# Shaping a minibinder against an FMN reductase-like protein

A glutamate projects from a helix of the target, offering a negative charge beside a patch of small, mostly nonpolar side chains. The target is an NADPH-dependent FMN reductase-like domain-containing protein from Pseudomonadota, and the binder is a helical miniprotein of 94 residues. Every structure and binding effect here comes from computation, not laboratory measurement.

Target sequence: MKKIVAFTGSNNSQSIHSLLVQALANQATQTEVNTIDLNDFELPMYGLDVEGQGIPENAHKLRATLNEYDAIIIASPEHNGSMPAFLKNAIDWLSRVAPQGTSFFGDTKKPVLLVSTSPGANGGATNIKTMAELMPWWGGDVKGTYSLGGFYDKFQDGEFDPATSAELSELMASFEHAIN

Starting binder: DELQRRAERRVEYFLRHLRKETGDFRAILIIGRAAMLLIRQIEDEATRRRYLEELLDALSPKNEALRQLARRLRDENLTPEQIYAIFDRLAQQH

Predicted structure:
């Protein structure tokens, strides 16, 4: 059975992207989905001076953790047209610990599902487009994307409305099919 | 097992809401398609047949197009790709 690791690109403990990750994990019918919190892998702001003092052990631990999985789900908010600085910092450190010719996420290229949401209509679509364009350079193979605008109109009382839940169910089924 | 129980809970969720949906043709199609695709993943044949009949009973009364869709879903052993195609074609026609 294939294993998926899921995480948010936000360091905000109250991020609505955590709810999106949980909803996708709950839709899994053919895979094991494990959620991790990038805050458990504390990393200083990347820079040449910091790297010169030694690569943080958490950069190695994060890559080793990601390498245990067959595929990745990233739920990332849009910050200023792109990904959060928090997420990009993790990517930058992963690039420094990845052996030449391997993925930032492990020994082989990883299938990736990129999702985002927002209170506004955009749903993080600009970030998803940017991340999807960059992902091959990082060793990710984007198998799907999803942007959900109007988050608070579609998520109430602890759950997504039925039509949105159906979209998430099909998105997850498609991703599971692509990695099996 | 746990994945089968999860699939069953999701089918029941979609069927419950599908029965309540009366006027939003697009919502009916996306919820109905999600339910149909999940039902196909259910390993227990009796459970799968029961859910299929519940799905078809929820679709058939809503209008003629959905009644014809329900009949095709009952009579044909469709692949997931064919299920997507039938629902997409119906959505484009309405």
């Amino acid at each position: 059975m294939k294993k998926i690791v899921a995480f948010t690109g936000s360091n905000n403990s109250q991020s609505i992207h955590s709810l999106l990750v949980q909803a996708l994990a709950n839709q899994a019918t053919q895979t094991e989905v494990n959620t991790i919190d990038l805050n458990d892998f504390e990393l200083p702001m990347y820079g040449l001076d910091v790297e010169g003092q030694g690569i943080p052990e958490n950069a190695h631990k994060l890559r080793a953790t990601l390498n245990e999985y067959d595929a990745i789900i990233i739920a990332s908010p849009e910050h200023n047209g792109s990904m959060p600085a928090f997420l990009k910092n993790a990517i930058d450190w992963l690039s420094r610990v990845a052996p030449q010719g391997t993925s930032f996420f492990g020994d082989t290229k990883k299938p990736v599902l990129l999702v985002s949401t927002s209170p506004g209509a955009n749903g993080g679509a600009t970030n998803i487009k940017t991340m999807a364009e960059l992902m091959p350079w990082w060793g990710g193979d984007v198998k799907g994307t999803y942007s959900l605008g109007g988050f608070y109109d579609k998520f109430q009382d602890g759950e997504f409305d039925p039509a949105t839940s159906a979209e998430l169910s099909e998105l997850m089924a498609s991703f599971e099919h692509a990695i099996n | 097992d746990e994945l089968q129980r999860r699939a069953e809970r999701r089918v029941e969720y979609f069927l419950r809401h599908l029965r309540k949906e009366t006027g939003d043709f697009r919502a009916i199609l996306i919820i109905g398609r999600a339910a149909m695709l999940l039902i196909r993943q259910i390993e227990d044949e009796a459970t799968r047949r029961r859910y299929l009949e519940e799905l078809l009973d929820a679709l058939s009364p809503k209008n003629e197009a959905l009644r014809q869709l329900a009949r095709r879903l009952r009579d044909e052993n469709l692949t997931p790709e064919q299920i997507y195609a039938i629902f997409d074609r119906l959505a484009q026609q309405h």

The binder's first two helices face the target's P162–E170 stretch and its neighboring Q27–Q30 segment. The starting design is our first lead.

## Round 1: A7L

Predicted binding goes down with A7L. On binder helix 1, alanine only grazes target T29, whereas leucine rests against it. However, binder L37 loses target E170, so the added bulk may shift the fit.

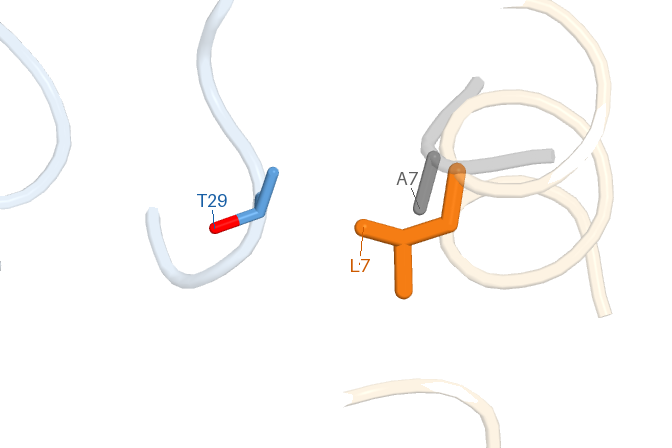
A7L beside target T29, with the old side chain gray, the new one orange and target residues blue. In every panel, a dashed line is a polar contact in that particular model; the text counts only contacts that most of the models share.

## Round 2: F14V/H17Y/I31W

With F14V/H17Y/I31W in place, predicted binding is much weaker than for the current lead. The original residues cover target P162, A163, S165, A166 and S169. The variant has no reliable placement, but shrinking one side chain while enlarging two plausibly spoils this close fit.

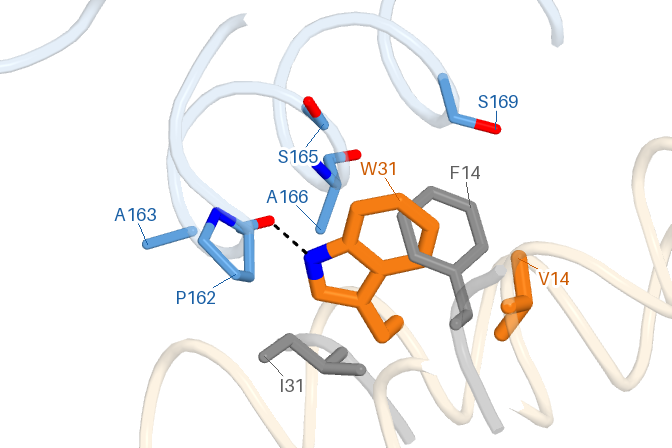
I31W and F14V near target P162, A163, S165, A166 and S169.

## Round 3: R6D/R33Y/Q41S

The model suggests R6D/R33Y/Q41S greatly diminishes binding. In the lead, R6 hydrogen-bonds to the target's A28 backbone, R33 forms a salt bridge with target E170, and Q41 hydrogen-bonds to target T29. All three polar links are at risk, though the variant's position is too uncertain to trace them.

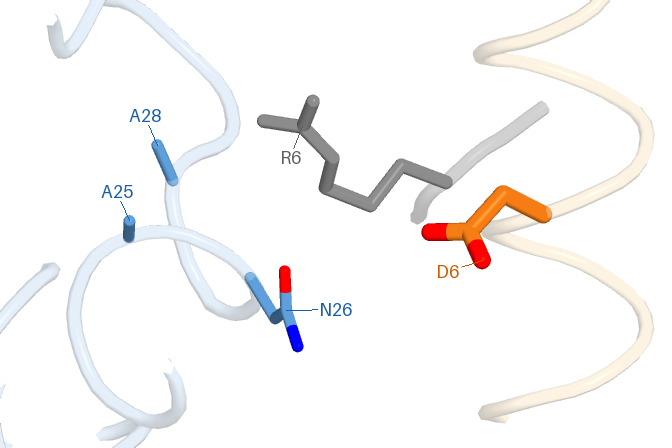
R6D near target A25, N26 and A28.

## Round 4: R10F/R33Q/Y84H

The predicted binding call for R10F/R33Q/Y84H is a large loss. Phenylalanine cannot reproduce R10's hydrogen bond to target Q27, and glutamine lacks R33's charge for target E170, which Y84 on helix 5 only brushes. No dependable complex emerges to test these explanations.

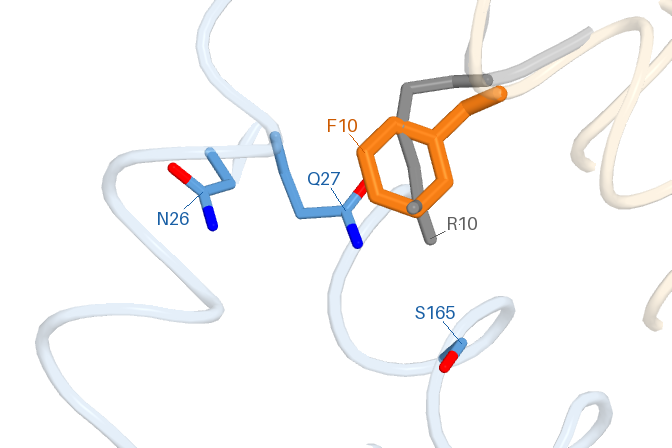
R10F, laid onto the earlier design's pose, near target N26, Q27 and S165.

## Round 5: I30W/I31L/R33V

If you make I30W/I31L/R33V on helix 2, predicted binding goes down. Tryptophan reaches target E167 and E170 and keeps A166, but positions 30 and 31 both leave target A163. Valine cannot form the E170 salt bridge, and binder A34 and L37 also lose that glutamate. New contacts elsewhere apparently fail to compensate.

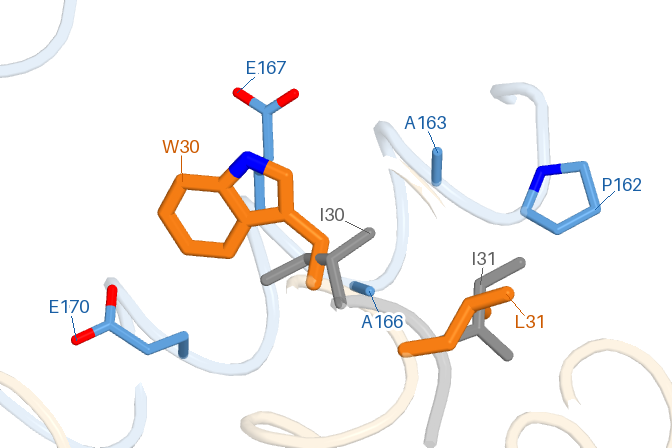
I30W and I31L near target P162, A163, A166, E167 and E170.

## Round 6: I30K/I31R/R33N

Predicted binding falls sharply with I30K/I31R/R33N. Two charges replace the isoleucines covering the target's nonpolar P162, A163 and A166, while the charge facing E170 disappears. That looks like a chemical mismatch, although the model cannot place the variant with confidence.

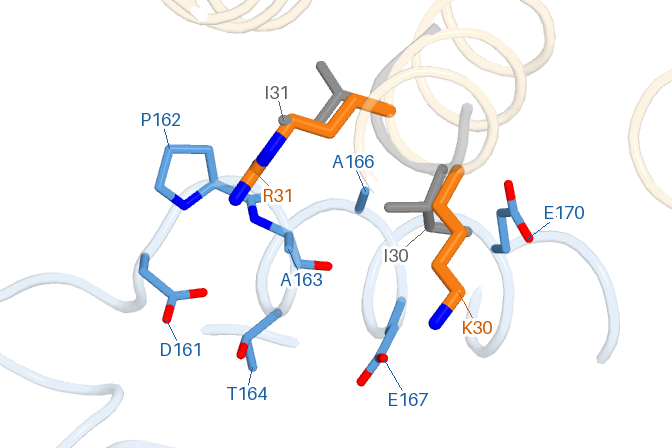
I30K and I31R, laid onto the earlier design's pose, near target P162, A163, A166 and E167.

## Round 7: R6Q

With R6Q, modelled binding is weaker than for the current lead. Glutamine keeps the hydrogen bond to the target's A28 backbone and adds one to the N26 backbone. These contacts do not explain the decline; arginine's charge or reach may matter.

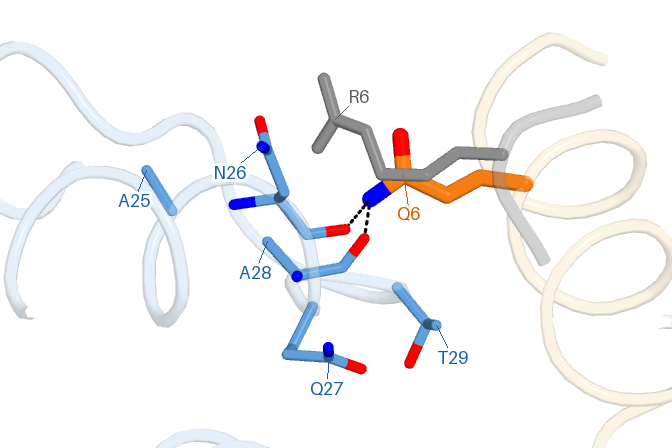
R6Q beside target N26, Q27, A28 and T29.

## Round 8: F14M

According to the model, F14M likely diminishes binding severely. The phenylalanine on helix 1 lies across target S165, A166 and S169, and this single replacement leaves no trustworthy pose. A flat, rigid ring probably covers these small residues better than flexible methionine.

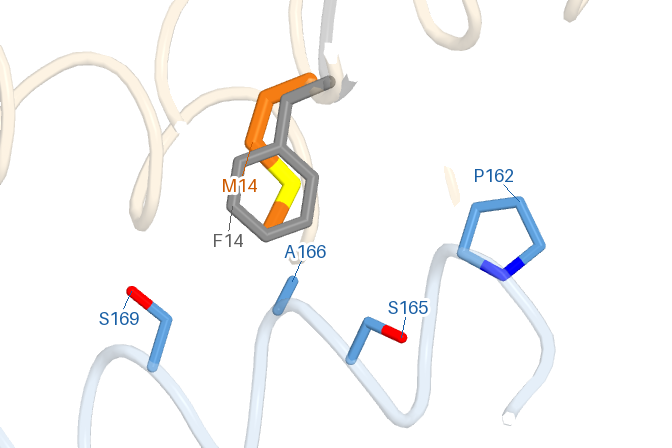
F14M near target P162, S165, A166 and S169.

## Round 9: L3V

The predicted call for L3V is a gain. Near the start of helix 1, leucine touches target T29 and Q30, while valine touches only Q30. Binder R6 now lies against T29 and trades its backbone hydrogen bond from target A28 to T31. Binder R10 gains a bond to the target's N26 backbone, while Y13 eases off P162. The smaller side chain may let the helix settle better. L3V becomes the current lead.

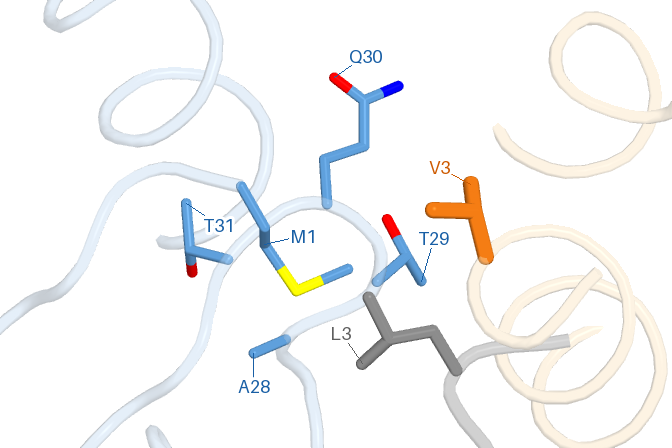
L3V near target M1, T29, Q30 and T31.

## Round 10: R10Y/A34T/L37F

If you make R10Y/A34T/L37F, predicted binding drops steeply. In the lead, R10 bonds to the target's N26 backbone, A34 sits against target A166 and E170, and L37 flanks E170. Larger residues may crowd helix 2, but the variant's placement is unresolved.

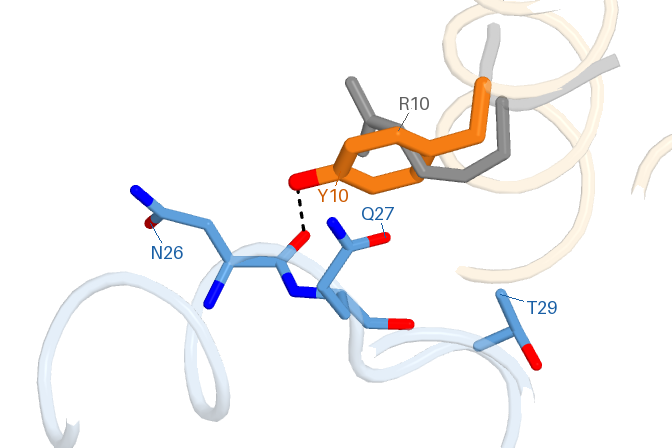
R10Y near target N26, Q27 and T29.

## Round 11: V3S/A7L/R10E

Predicted binding goes far down with V3S/A7L/R10E, and no credible pose remains. Serine offers less nonpolar surface to target Q30, leucine again adds bulk near T29, and glutamate cannot donate R10's hydrogen bond to the target's N26 backbone. Their separate shares are unknown.

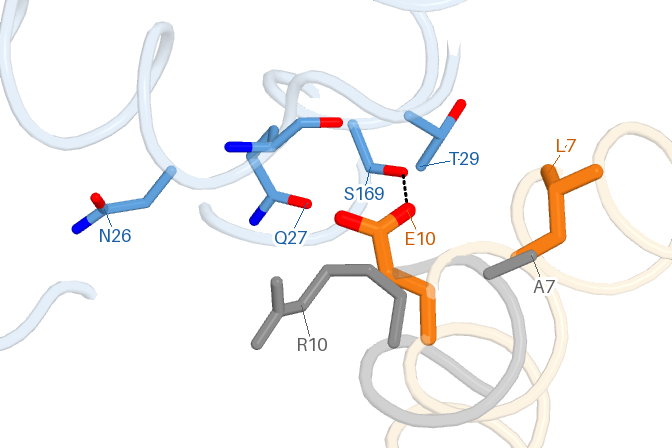
R10E and A7L near target N26, Q27, T29 and S169.

## Round 12: I31L/R33N/L37E

With I31L/R33N/L37E, computed binding is far weaker than for the current lead. Leucine keeps target P162 but loses A163. Asparagine turns the salt bridge with target E170 into a neutral hydrogen bond. Glutamate at binder position 37 makes no lasting contact, perhaps because E170 repels it.

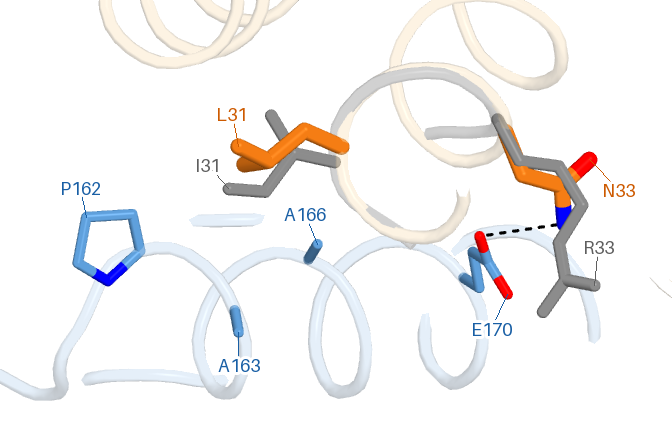
I31L and R33N near target P162, A163, A166 and E170.

## Round 13: V3W/Y13F/I31V

The model suggests V3W/Y13F/I31V strongly diminishes binding. Tryptophan meets target T29 instead of Q30, phenylalanine settles on P162 where tyrosine only skimmed, and valine loses A163. The contacts that binder R6 and R10 gained in round 9 vanish, consistent with bulk at position 3 displacing helix 1.

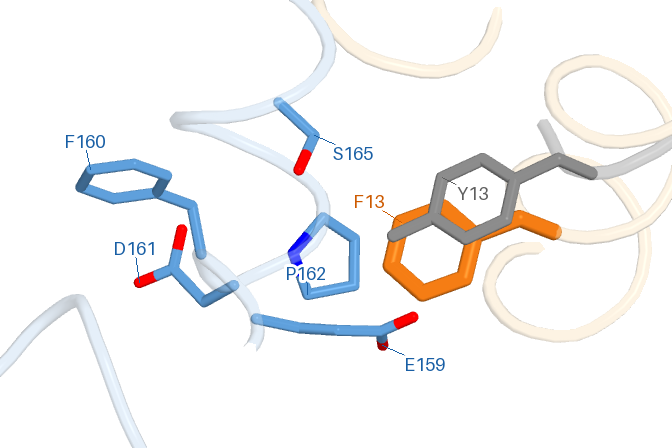
Y13F near target E159, F160, P162 and S165.

## Round 14: F14Y/A27L/A34E

The predicted call for F14Y/A27L/A34E is a large loss. Tyrosine hydrogen-bonds to target S165 but gives up A166 and S169, while leucine makes fuller contact with A163. Glutamate bonds to target S169 yet sits close to E170's like charge. Binder V3 loses target Q30, and R6 shifts away from T29 and T31. Repulsion and lost ring coverage may outweigh the new bonds.

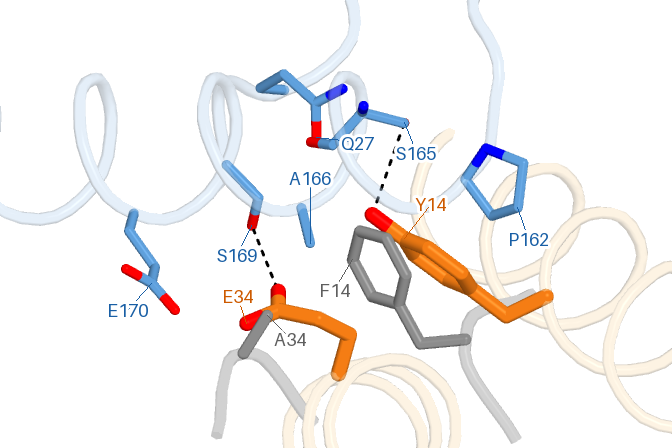
F14Y and A34E near target S165, A166, S169 and E170.

## Round 15: L66V

If you make L66V, predicted binding goes down. Neither side chain on helix 4 holds a contact with the target, yet binder A34 loses its backbone hydrogen bond to target E170. The effect is presumably indirect, perhaps through the binder's internal packing.

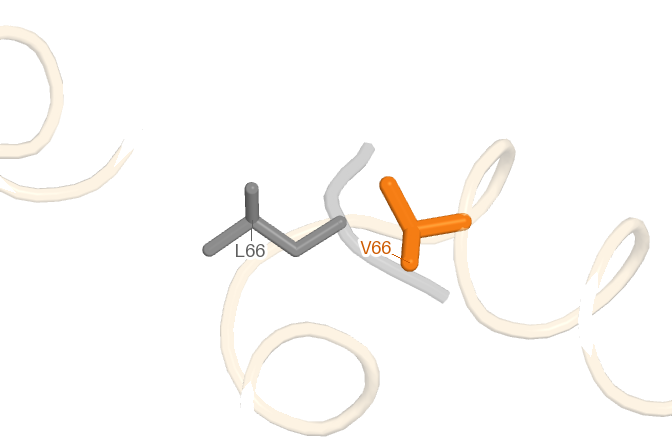
L66V, with no target residue close enough to be drawn.

## Round 16: Q41S

Predicted binding drops heavily with Q41S. At the end of helix 2, glutamine hydrogen-bonds to target T29, which the shorter serine scarcely reaches. Binder R6 also leaves target T29 and T31, returning to A28. Despite new contacts for binder V3 and Y13, this rearrangement may be costly.

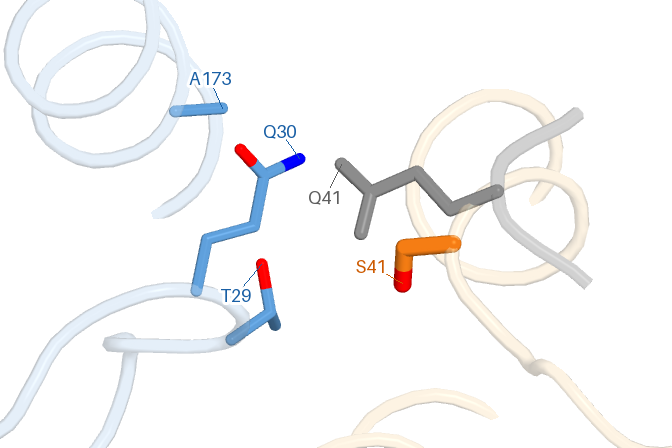
Q41S near target T29, Q30 and A173.

## Round 17: V3R/R6V/F14L

With V3R/R6V/F14L, predicted binding is much weaker than for the current lead, and the pose is uncertain. Arginine replaces the compact valine beside target Q30. Valine at binder position 6 can supply neither R6's bond to the target's T31 backbone nor its salt bridge with E32. Leucine removes the ring over target A166.

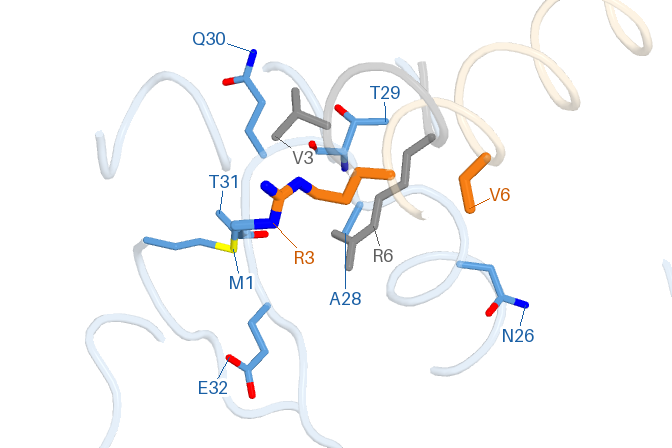
V3R and R6V near target T29, Q30, T31 and E32.

## Round 18: A7V/F25L/I42V

According to the model, A7V/F25L/I42V likely enhances binding. Valine at position 7 nestles against target T29, which alanine only grazed. Binder positions 25 and 42 make no stable target contact before or after, and Q41's hydrogen bond to T29 disappears. Valine may fill the gap without leucine's bulk, but no variant isolates its contribution. All three replacements are kept.

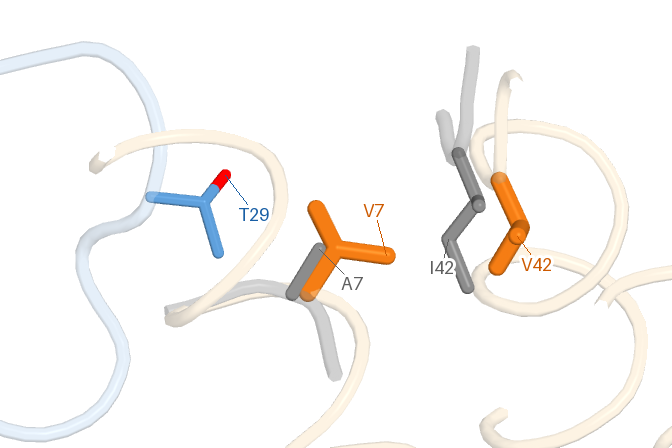
A7V and I42V near target T29.

## What this target wants

The best design carries L3V/A7V/F25L/I42V. Its predicted binding is far better than the start's, and its modelled interface is confident.

Final binder: DEVQRRVERRVEYFLRHLRKETGDLRAILIIGRAAMLLIRQVEDEATRRRYLEELLDALSPKNEALRQLARRLRDENLTPEQIYAIFDRLAQQH

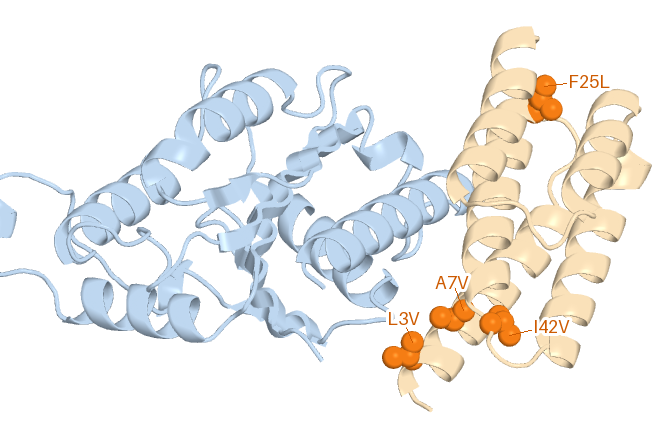
The final complex, with the target pale blue, the binder pale orange and side chains that differ from the start as orange spheres.

The predictions favor a nonpolar center over target P162, A163, S165, A166 and S169: phenylalanine at binder position 14 and isoleucines at 30 and 31, with H17 and a small A34 alongside. F14 has the most direct evidence, since the others changed only in combinations.

Around that center, they favor positive charge facing the target's glutamates. In the final model, binder R33 pairs with target E170 and R26 with E167, while L37 and Y84 also meet E170.

Along the target's Q27–T31 segment, they favor compact valines at binder positions 3 and 7, with long arginines at 6 and 10 donating hydrogen bonds. Glutamine is preferred to serine at 41, although its own hydrogen bond appears dispensable.

The predictions argue against acidic residues near target E170, charges over the nonpolar center, bulk at the start of binder helix 1, and trimming binder L66. An added contact is no guarantee of a predicted gain, so check what moves elsewhere.